# Minibinder interface with the HTH-type transcriptional regulator ywnA

The target is the HTH-type transcriptional regulator ywnA from Elizabethkingia.

Target sequence: MLNNLRFATAIHILVLLEKNPEVWMSSEYIAGSINVNPVVVRKEIKNLKALGYIQSKEGKGGGAKLATDAGKITLAAIYRSVSEDQKGKLNSPNPACPVGRQINEHLTDLYEEINRKTEEVLGQYTLENYSKQFK

Starting binder: SKKAIEDAIFDFFKDAEDIVFEFKEEVKENAKSEEDFRRAKEKRSREFEEKYQEFLEKMKAAQ

A model of the two together, with the target as the first chain:
Amino acid sequence: MLNNLRFATAIHILVLLEKNPEVWMSSEYIAGSINVNPVVVRKEIKNLKALGYIQSKEGKGGGAKLATDAGKITLAAIYRSVSEDQKGKLNSPNPACPVGRQINEHLTDLYEEINRKTEEVLGQYTLENYSKQFK
Amino acid sequence: SKKAIEDAIFDFFKDAEDIVFEFKEEVKENAKSEEDFRRAKEKRSREFEEKYQEFLEKMKAAQ
């Protein structure tokens, strides 16, 4: 399944941080602002931090800030990160089922085609130019 | 407009998800040979290309 909700959550977090560069923004505040469960927000912050796009500070007065120039973050990179999780869900088929292996192979090919074309379009947008259009 | 761009992206994601679902259902029910799988995938690739072109036009119009 495509991760539309994860993609939207990641983008909304990044837009909020881009609009508020001076503030360590808590996951609770972010969750309230985009109306998403704080657990989900913390998971996406972890992913975005692993990509190098967010820095975080723990404790009181802590939170998240951008770690990378918004003009250097593409929507394609964000999409790629959530689509790679989906590829991981196409686990190896039962070795005793040749049909299952063929289905997974063709499904993988179809996903790769979809992802390549999607990344091609989304690569035209940075967090900077997308967030200006958004608000 | 900002909403038009967001709507186009999510419409495209939904279309892609539907195409993958249709592929899975077709091959589960009907595919018996490598040729069947190949034909099903090629059909879905053509459908995806149509949706991709619609997506490109929506994104262009929203700018």

All structures and outcomes here are computed from predicted models of the binding interface, not measured.

## The edges of the interface

Trial 1 makes F37I in the binder's helix 2. In silico, the variant's affinity improves over the starting design. Ile37 meets the target's Gln102, Ile103 and His106 just as Phe37 does, so a compact, branched side chain may simply fit this spot better than a ring. Elsewhere, binder Phe13 reaches target Leu2, while binder Glu34 and Arg44 lose their contacts with target His106 and Leu110, respectively. F37I is kept, and this variant becomes the template, the best design so far and the basis for further mutation.

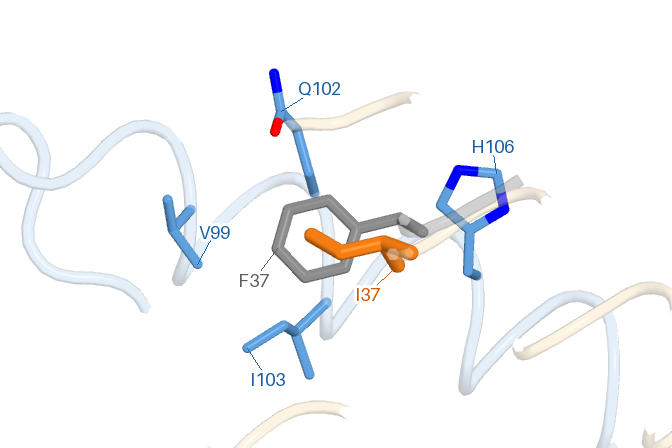
F37I beside Val99, Gln102, Ile103 and His106, with the old side chain in gray, the new one in orange and target residues in blue. The close-ups each come from a single predicted structure, whose polar contacts are dashed; only those that persist from model to model count as bonds in the text.

Trial 2 introduces E6K near the start of helix 1. When it is modeled, the complex is stabilized. Glu6 hydrogen bonds to the target's His12, whereas Lys6 lies against target Tyr130 and Phe134 and makes a backbone hydrogen bond to Gln133. Binder Ala4 and Ile5 also gain backbone bonds to Gln133, and Ile5 reaches target Tyr125. Lysine's long hydrocarbon stem suits aromatic neighbors and plausibly helps seat this whole end of the helix. E6K joins the template.

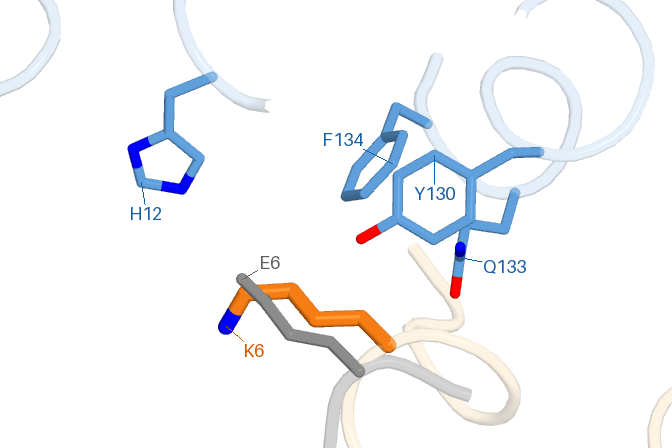
E6K with the target's His12, Tyr130, Gln133 and Phe134.

Trial 3 is K41R, in helix 2. If tested, it is expected to come out level with the template. Lys41 already rests on the target's His106, Asp109 and Leu110 and forms a salt bridge with Glu113. Arg41 keeps all this and adds a salt bridge to Asp109. The addition may be worth little because surface charges must give up water to pair. Lys41 stays.

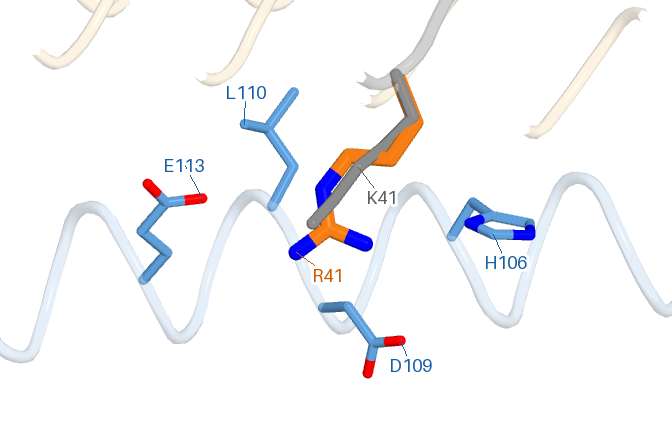
K41R with the target's His106, Asp109, Leu110 and Glu113.

Trial 4 shortens an acid in helix 1 with E17D. Computed affinity is on par with the template. Both acids hydrogen bond to the target's Asn4, and Asp17 trades contact with target Leu2 for a hydrogen bond to the backbone of Met1. Binder Lys24 also loses its hydrogen bond to target Tyr111. The changes appear to balance, and Glu17 stays.

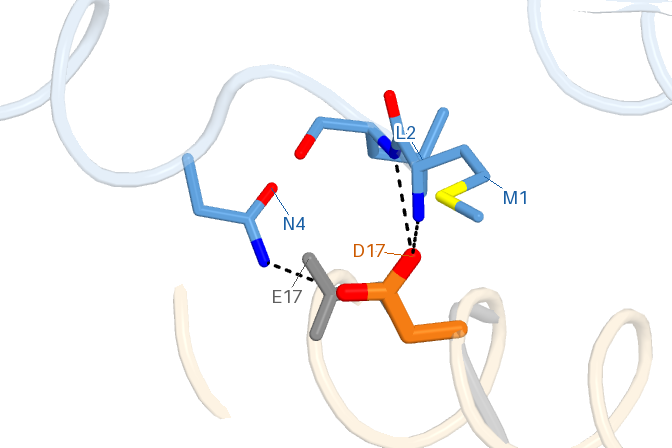
E17D with the target's Met1, Leu2 and Asn4.

## The aromatic center

Trial 5 adds a hydroxyl in helix 2 with F48Y. In the model, the complex is severely destabilized. Phe48 lies across the target's Glu113, Ile114 and Lys117. Tyr48 hydrogen bonds to the backbone of Ile114 but leaves Glu113, and binder Ala16 loses Ile114. Farther off, binder Ala4 and Ile5 lose their backbone bonds to target Gln133. The longer ring may lack room and shift the binder, a cost that new hydrogen bonds from binder Glu34 and Lys41 to target His106 do not repay. Phe48 stays.

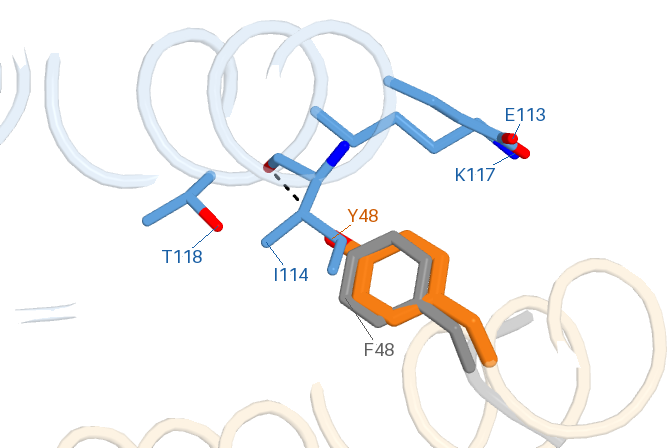
F48Y with the target's Glu113, Ile114, Lys117 and Thr118.

Trial 6 makes the same substitution in helix 1, F12Y. This variant is predicted to fall behind the template. Tyr12 keeps the contact that Phe12 has with the target's Thr118 and adds a hydrogen bond to it. However, binder Ile5 leaves target Tyr125, and the Ala4 and Ile5 backbone bonds to Gln133 disappear. Accommodating the hydroxyl seems to unsettle the start of the helix, so Phe12 stays.

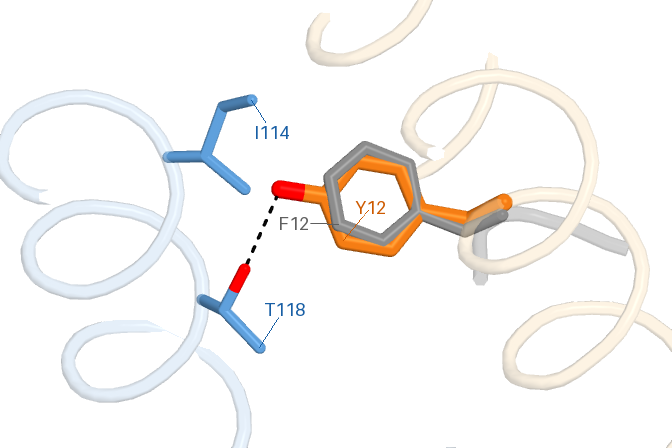
F12Y with the target's Ile114 and Thr118.

## Along helix 1

Trial 7 makes K14V. In silico, affinity declines relative to the template. Lys14 has no lasting contact with the target, and Val14 only grazes target Asn4, so local contacts do not explain the result. Valine favors helices less than lysine does, which could be why binder Ala4 and Ile5 lose their bonds to target Gln133 and Lys6 leaves Tyr130. The mutation is dropped.

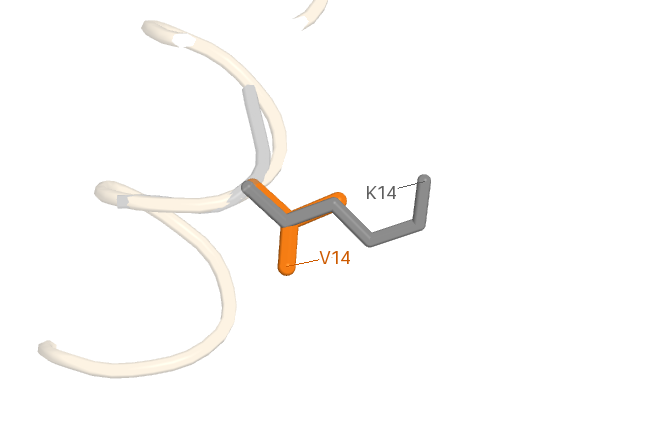
K14V, with no target residue near enough to be drawn.

Trial 8 enlarges a small side chain with A4I. When it is modeled, the complex is destabilized. Binder Ala4 makes a backbone hydrogen bond to the target's Gln133, but Ile4 holds no consistent contact, and neighboring Ile5 loses its Gln133 bond too. Binder Ile37 also slips off target Ile103. A bulky, branched residue probably hinders the close approach that backbone bonding needs. Ala4 stays.

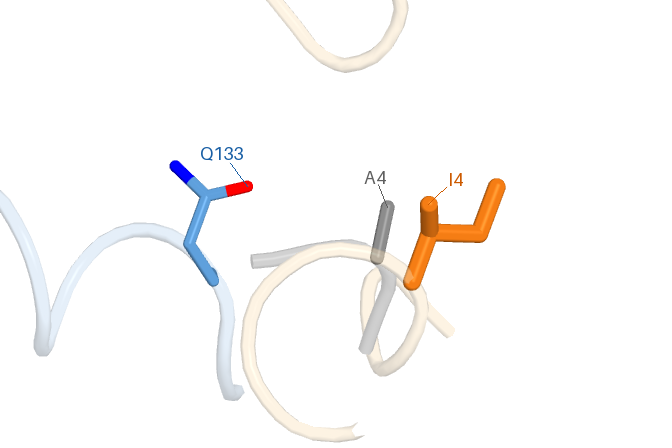
A4I with the target's Gln133.

Trial 9 returns an acid to position 6 with K6D. If tested, it should bind more weakly than the template, according to the prediction. Asp6 hydrogen bonds to the target's Tyr130 but gives up the way Lys6 nestles against Tyr130 and Phe134. The backbone bonds from binder positions 4 to 6 to target Gln133 also vanish. Both acids tried here trail lysine, suggesting that the site prefers a long stem without a negative charge. Lys6 stays.

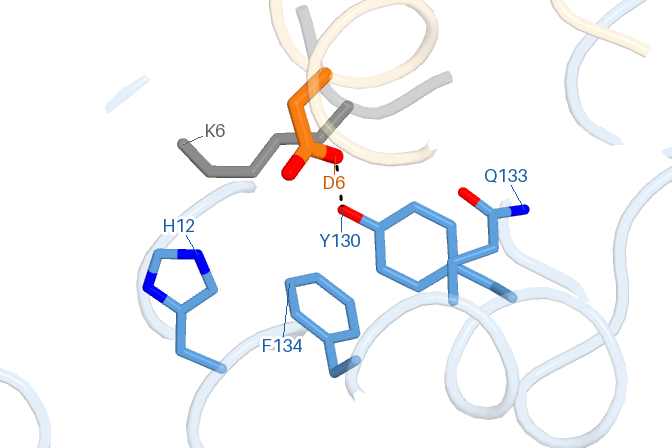
K6D with the target's His12, Tyr130, Gln133 and Phe134.

## The early turns of helix 2

Trial 10 reverses a charge with R38D. Predicted affinity matches the template. Arg38 only brushes the target's His106, while Asp38 hydrogen bonds to both Gln102 and His106. These bonds probably replace similar ones with water, and the bond from binder Lys24 to target Tyr111 is lost. Arg38 stays.

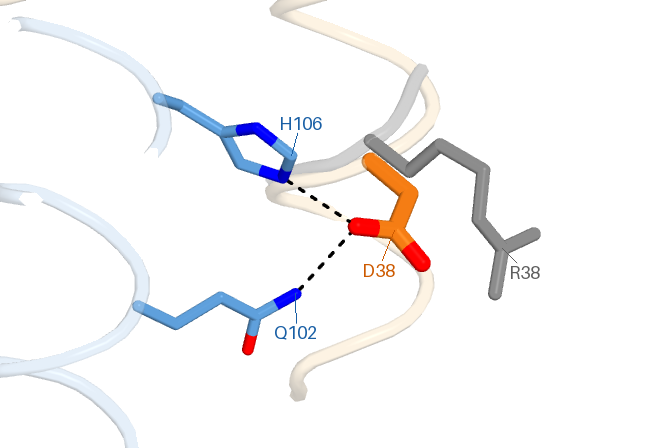
R38D with the target's Gln102 and His106.

Trial 11 tries R38H at the same position. The modeled complex is essentially unaffected. Like arginine, His38 makes only glancing contact with the target's His106, and the bond from binder Lys24 to target Tyr111 again drops out. With three quite different side chains faring alike, position 38 appears to contribute little. The template is unchanged.

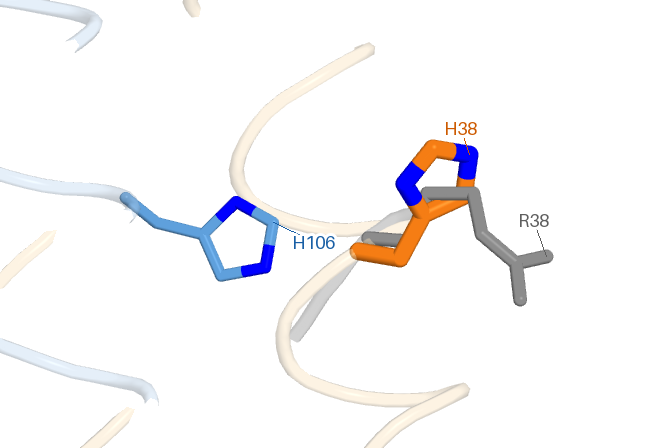
R38H with the target's His106.

Trial 12 makes E34D, one turn earlier. It is expected to finish even with the template. Asp34 retains the contact Glu34 has with the target's Gln102 and adds a hydrogen bond to His106, while binder Lys24 again loses its bond to target Tyr111. Another polar contact at this rim seems to bring no net benefit, and Glu34 stays.

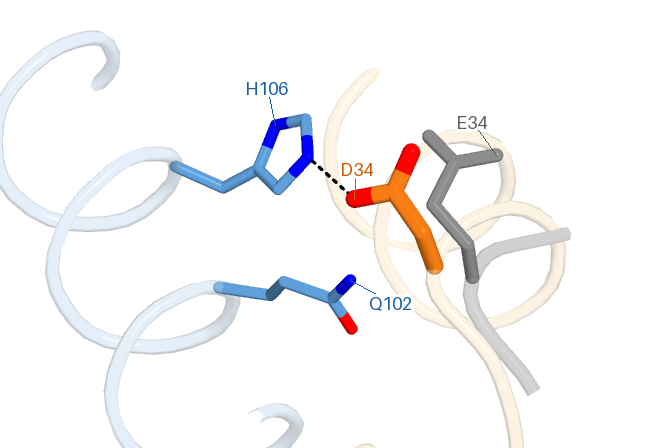
E34D with the target's Gln102 and His106.

## The target surface from His106 to Gln133

Trial 13 removes a ring from helix 2 with Y52Q. Computed affinity falls below that of the template. Gln52 still touches the target's Lys117 and Val121, but presumably covers them less well than the broad ring of Tyr52. Binder Ile5 also leaves target Tyr125, the Ala4 and Ile5 backbone bonds to Gln133 are lost, and binder Glu34 comes close to the like charge of target Glu105. Tyr52 stays.

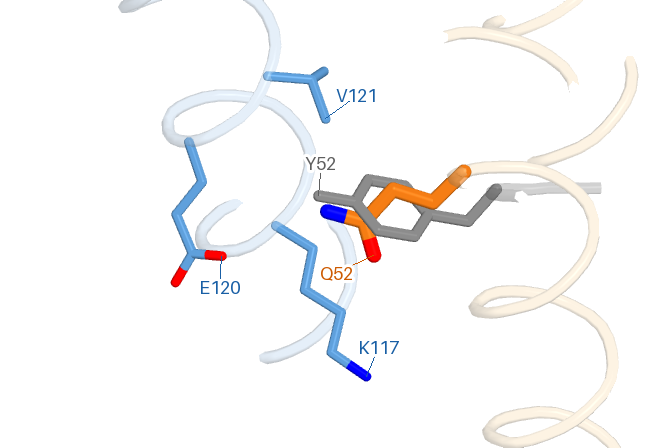
Y52Q with the target's Lys117, Glu120 and Val121.

Trial 14 makes I5M near the start of helix 1. In the model, the complex gains stability. Met5 has the same partners as Ile5, lying against the target's Tyr125 and Tyr130 with a backbone bond to Gln133. Binder Gln63 switches from hydrogen bonding with Tyr125 to resting against it. The contacts alone do not account for the gain, though flexible, sulfur-containing methionine may mold better to the aromatic rings. I5M joins the template.

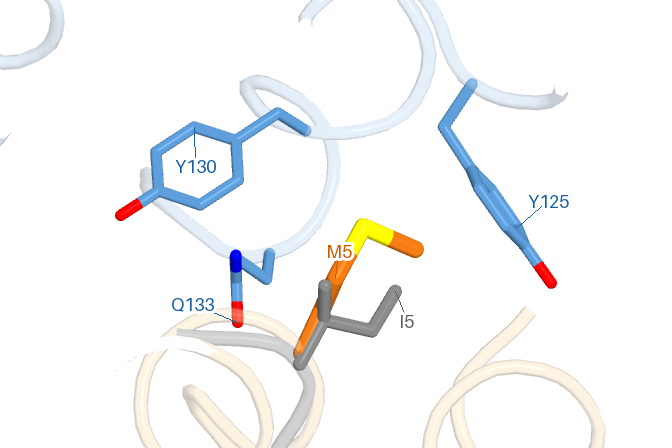
I5M with the target's Tyr125, Tyr130 and Gln133.

Trial 15 makes F55L, late in helix 2. It is predicted to come out level with the new template. Leu55 takes over the contact of Phe55 with the target's Val121, although binder Met59 loses its own contact there. A sizable nonpolar side chain seems sufficient, with or without a ring. Phe55 stays.

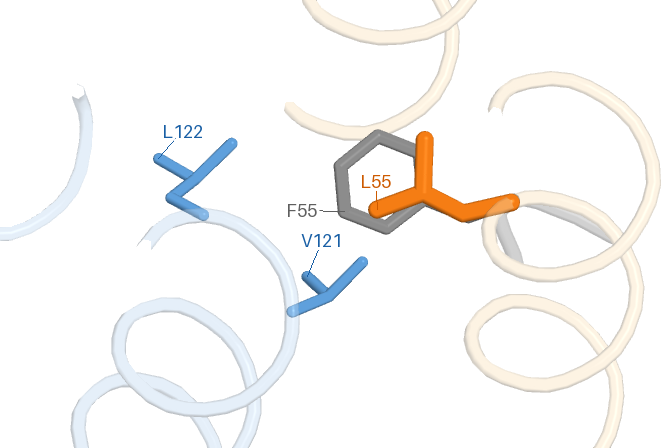
F55L with the target's Val121 and Leu122.

Trial 16 introduces E49Y in helix 2. In silico, affinity is comparable to the template's. Glu49 forms a salt bridge with the target's Lys117, whereas Tyr49 finds no stable partner, and the bridge from binder Lys41 to target Glu113 also goes. Either these bridges matter little, or new contacts compensate, such as binder Phe55 with target Leu122 and binder Lys60 with target Tyr125. Glu49 stays.

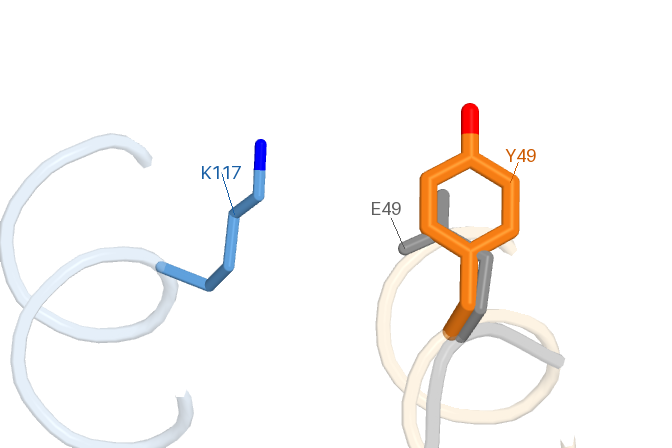
E49Y with the target's Lys117.

Trial 17 revisits position 52 with Y52D. When it is modeled, the complex is strongly destabilized. Asp52 stays near the target's Lys117 but loses Val121, while binder Lys6 leaves target Phe134 and binder Lys41 loses its bridge to Glu113. The decline from tyrosine to glutamine to aspartate suggests that this position needs enough reach and nonpolar surface to cover Val121. Nearby target Glu120 may also repel an acid. Tyr52 stays.

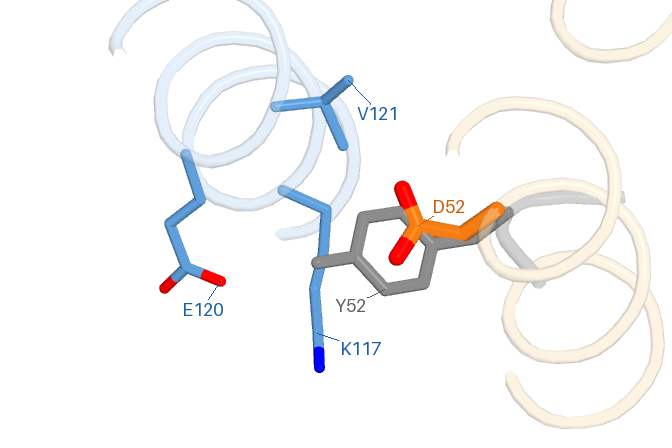
Y52D with the target's Lys117, Glu120 and Val121.

Trial 18 repeats K41R, now with Met5 present. The prediction again puts it level with the template. Arg41 preserves the contacts of Lys41 and adds the same salt bridge to the target's Asp109, while binder Met5 gains side-chain contact with target Gln133. Either long, basic residue appears to serve, and Lys41 stays.

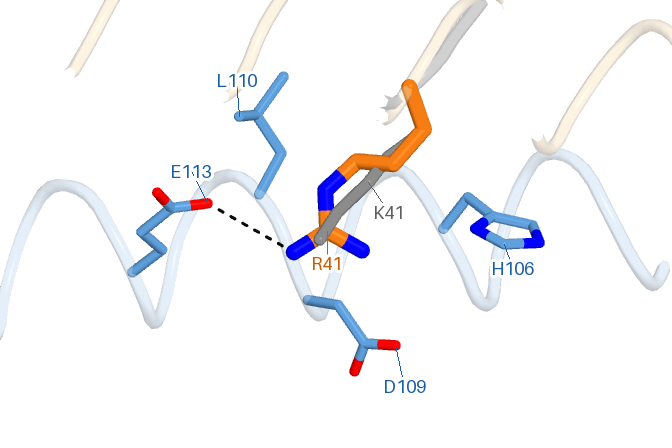
K41R with the target's His106, Asp109, Leu110 and Glu113.

Trial 19 makes F48H. Its computed affinity is about the same as the template's. His48 holds the target's Ile114 and Lys117 but leaves Glu113, and binder Lys41 loses target Asp109 and Glu113. Since tyrosine also leaves Glu113 and fares much worse, ring length looks more important than that contact or a purely nonpolar ring. Phe48 stays.

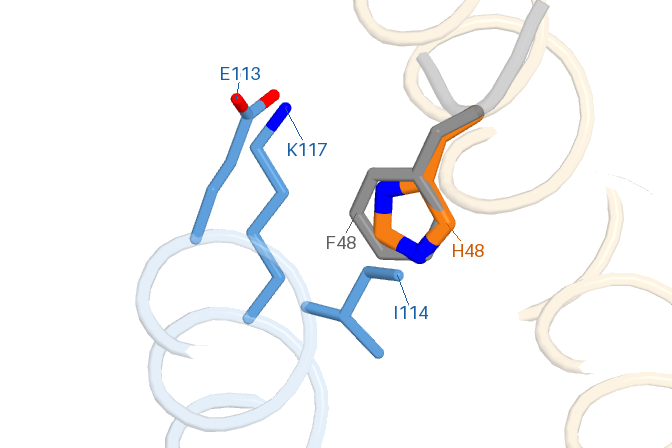
F48H with the target's Glu113, Ile114 and Lys117.

## What the target favors

The best design overall carries F37I, E6K and I5M. Its interface is modeled with confidence, and it is predicted to bind far better than the starting design.

Final binder: SKKAMKDAIFDFFKDAEDIVFEFKEEVKENAKSEEDIRRAKEKRSREFEEKYQEFLEKMKAAQ

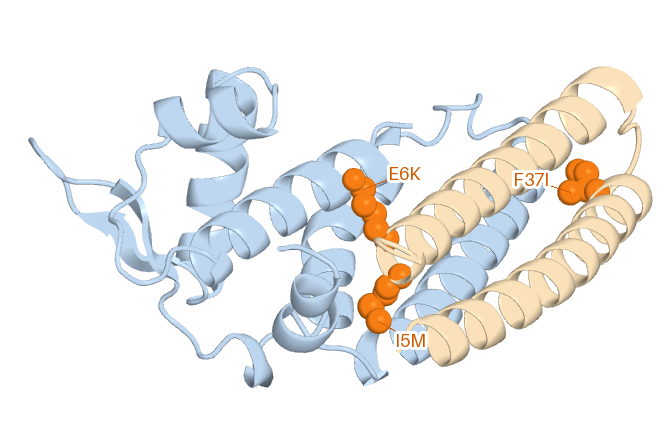
The whole final complex, with the target in pale blue, the binder in pale orange and side chains that differ from the start as orange spheres.

The predictions favor a binder whose first helix begins snugly against the target's Tyr125, Tyr130, Gln133 and Phe134. That calls for small alanine at binder position 4, flexible methionine at 5 and lysine at 6, all making backbone bonds to Gln133. Most variants predicted to bind more weakly lose some of these bonds, even when the mutation is distant.

Along the target's helices, the models favor nonpolar coverage: isoleucine at binder position 37, phenylalanine at 12, phenylalanine or histidine at 48, tyrosine at 52, and phenylalanine or leucine at 55. Binder Ile9, Phe10, Phe13, Val20, Phe23, Val27 and Met59 extend this surface, though none is varied here. Position 41 accepts lysine or arginine, and positions 17, 34, 38 and 49 tolerate the substitutions tried.

The predictions argue against tyrosine at binder positions 12 and 48, isoleucine at 4, valine at 14, acids at 6 and smaller polar residues at 52. An added hydrogen bond or salt bridge offers little here on its own, and the models reward close fit and a well-seated helix 1 instead.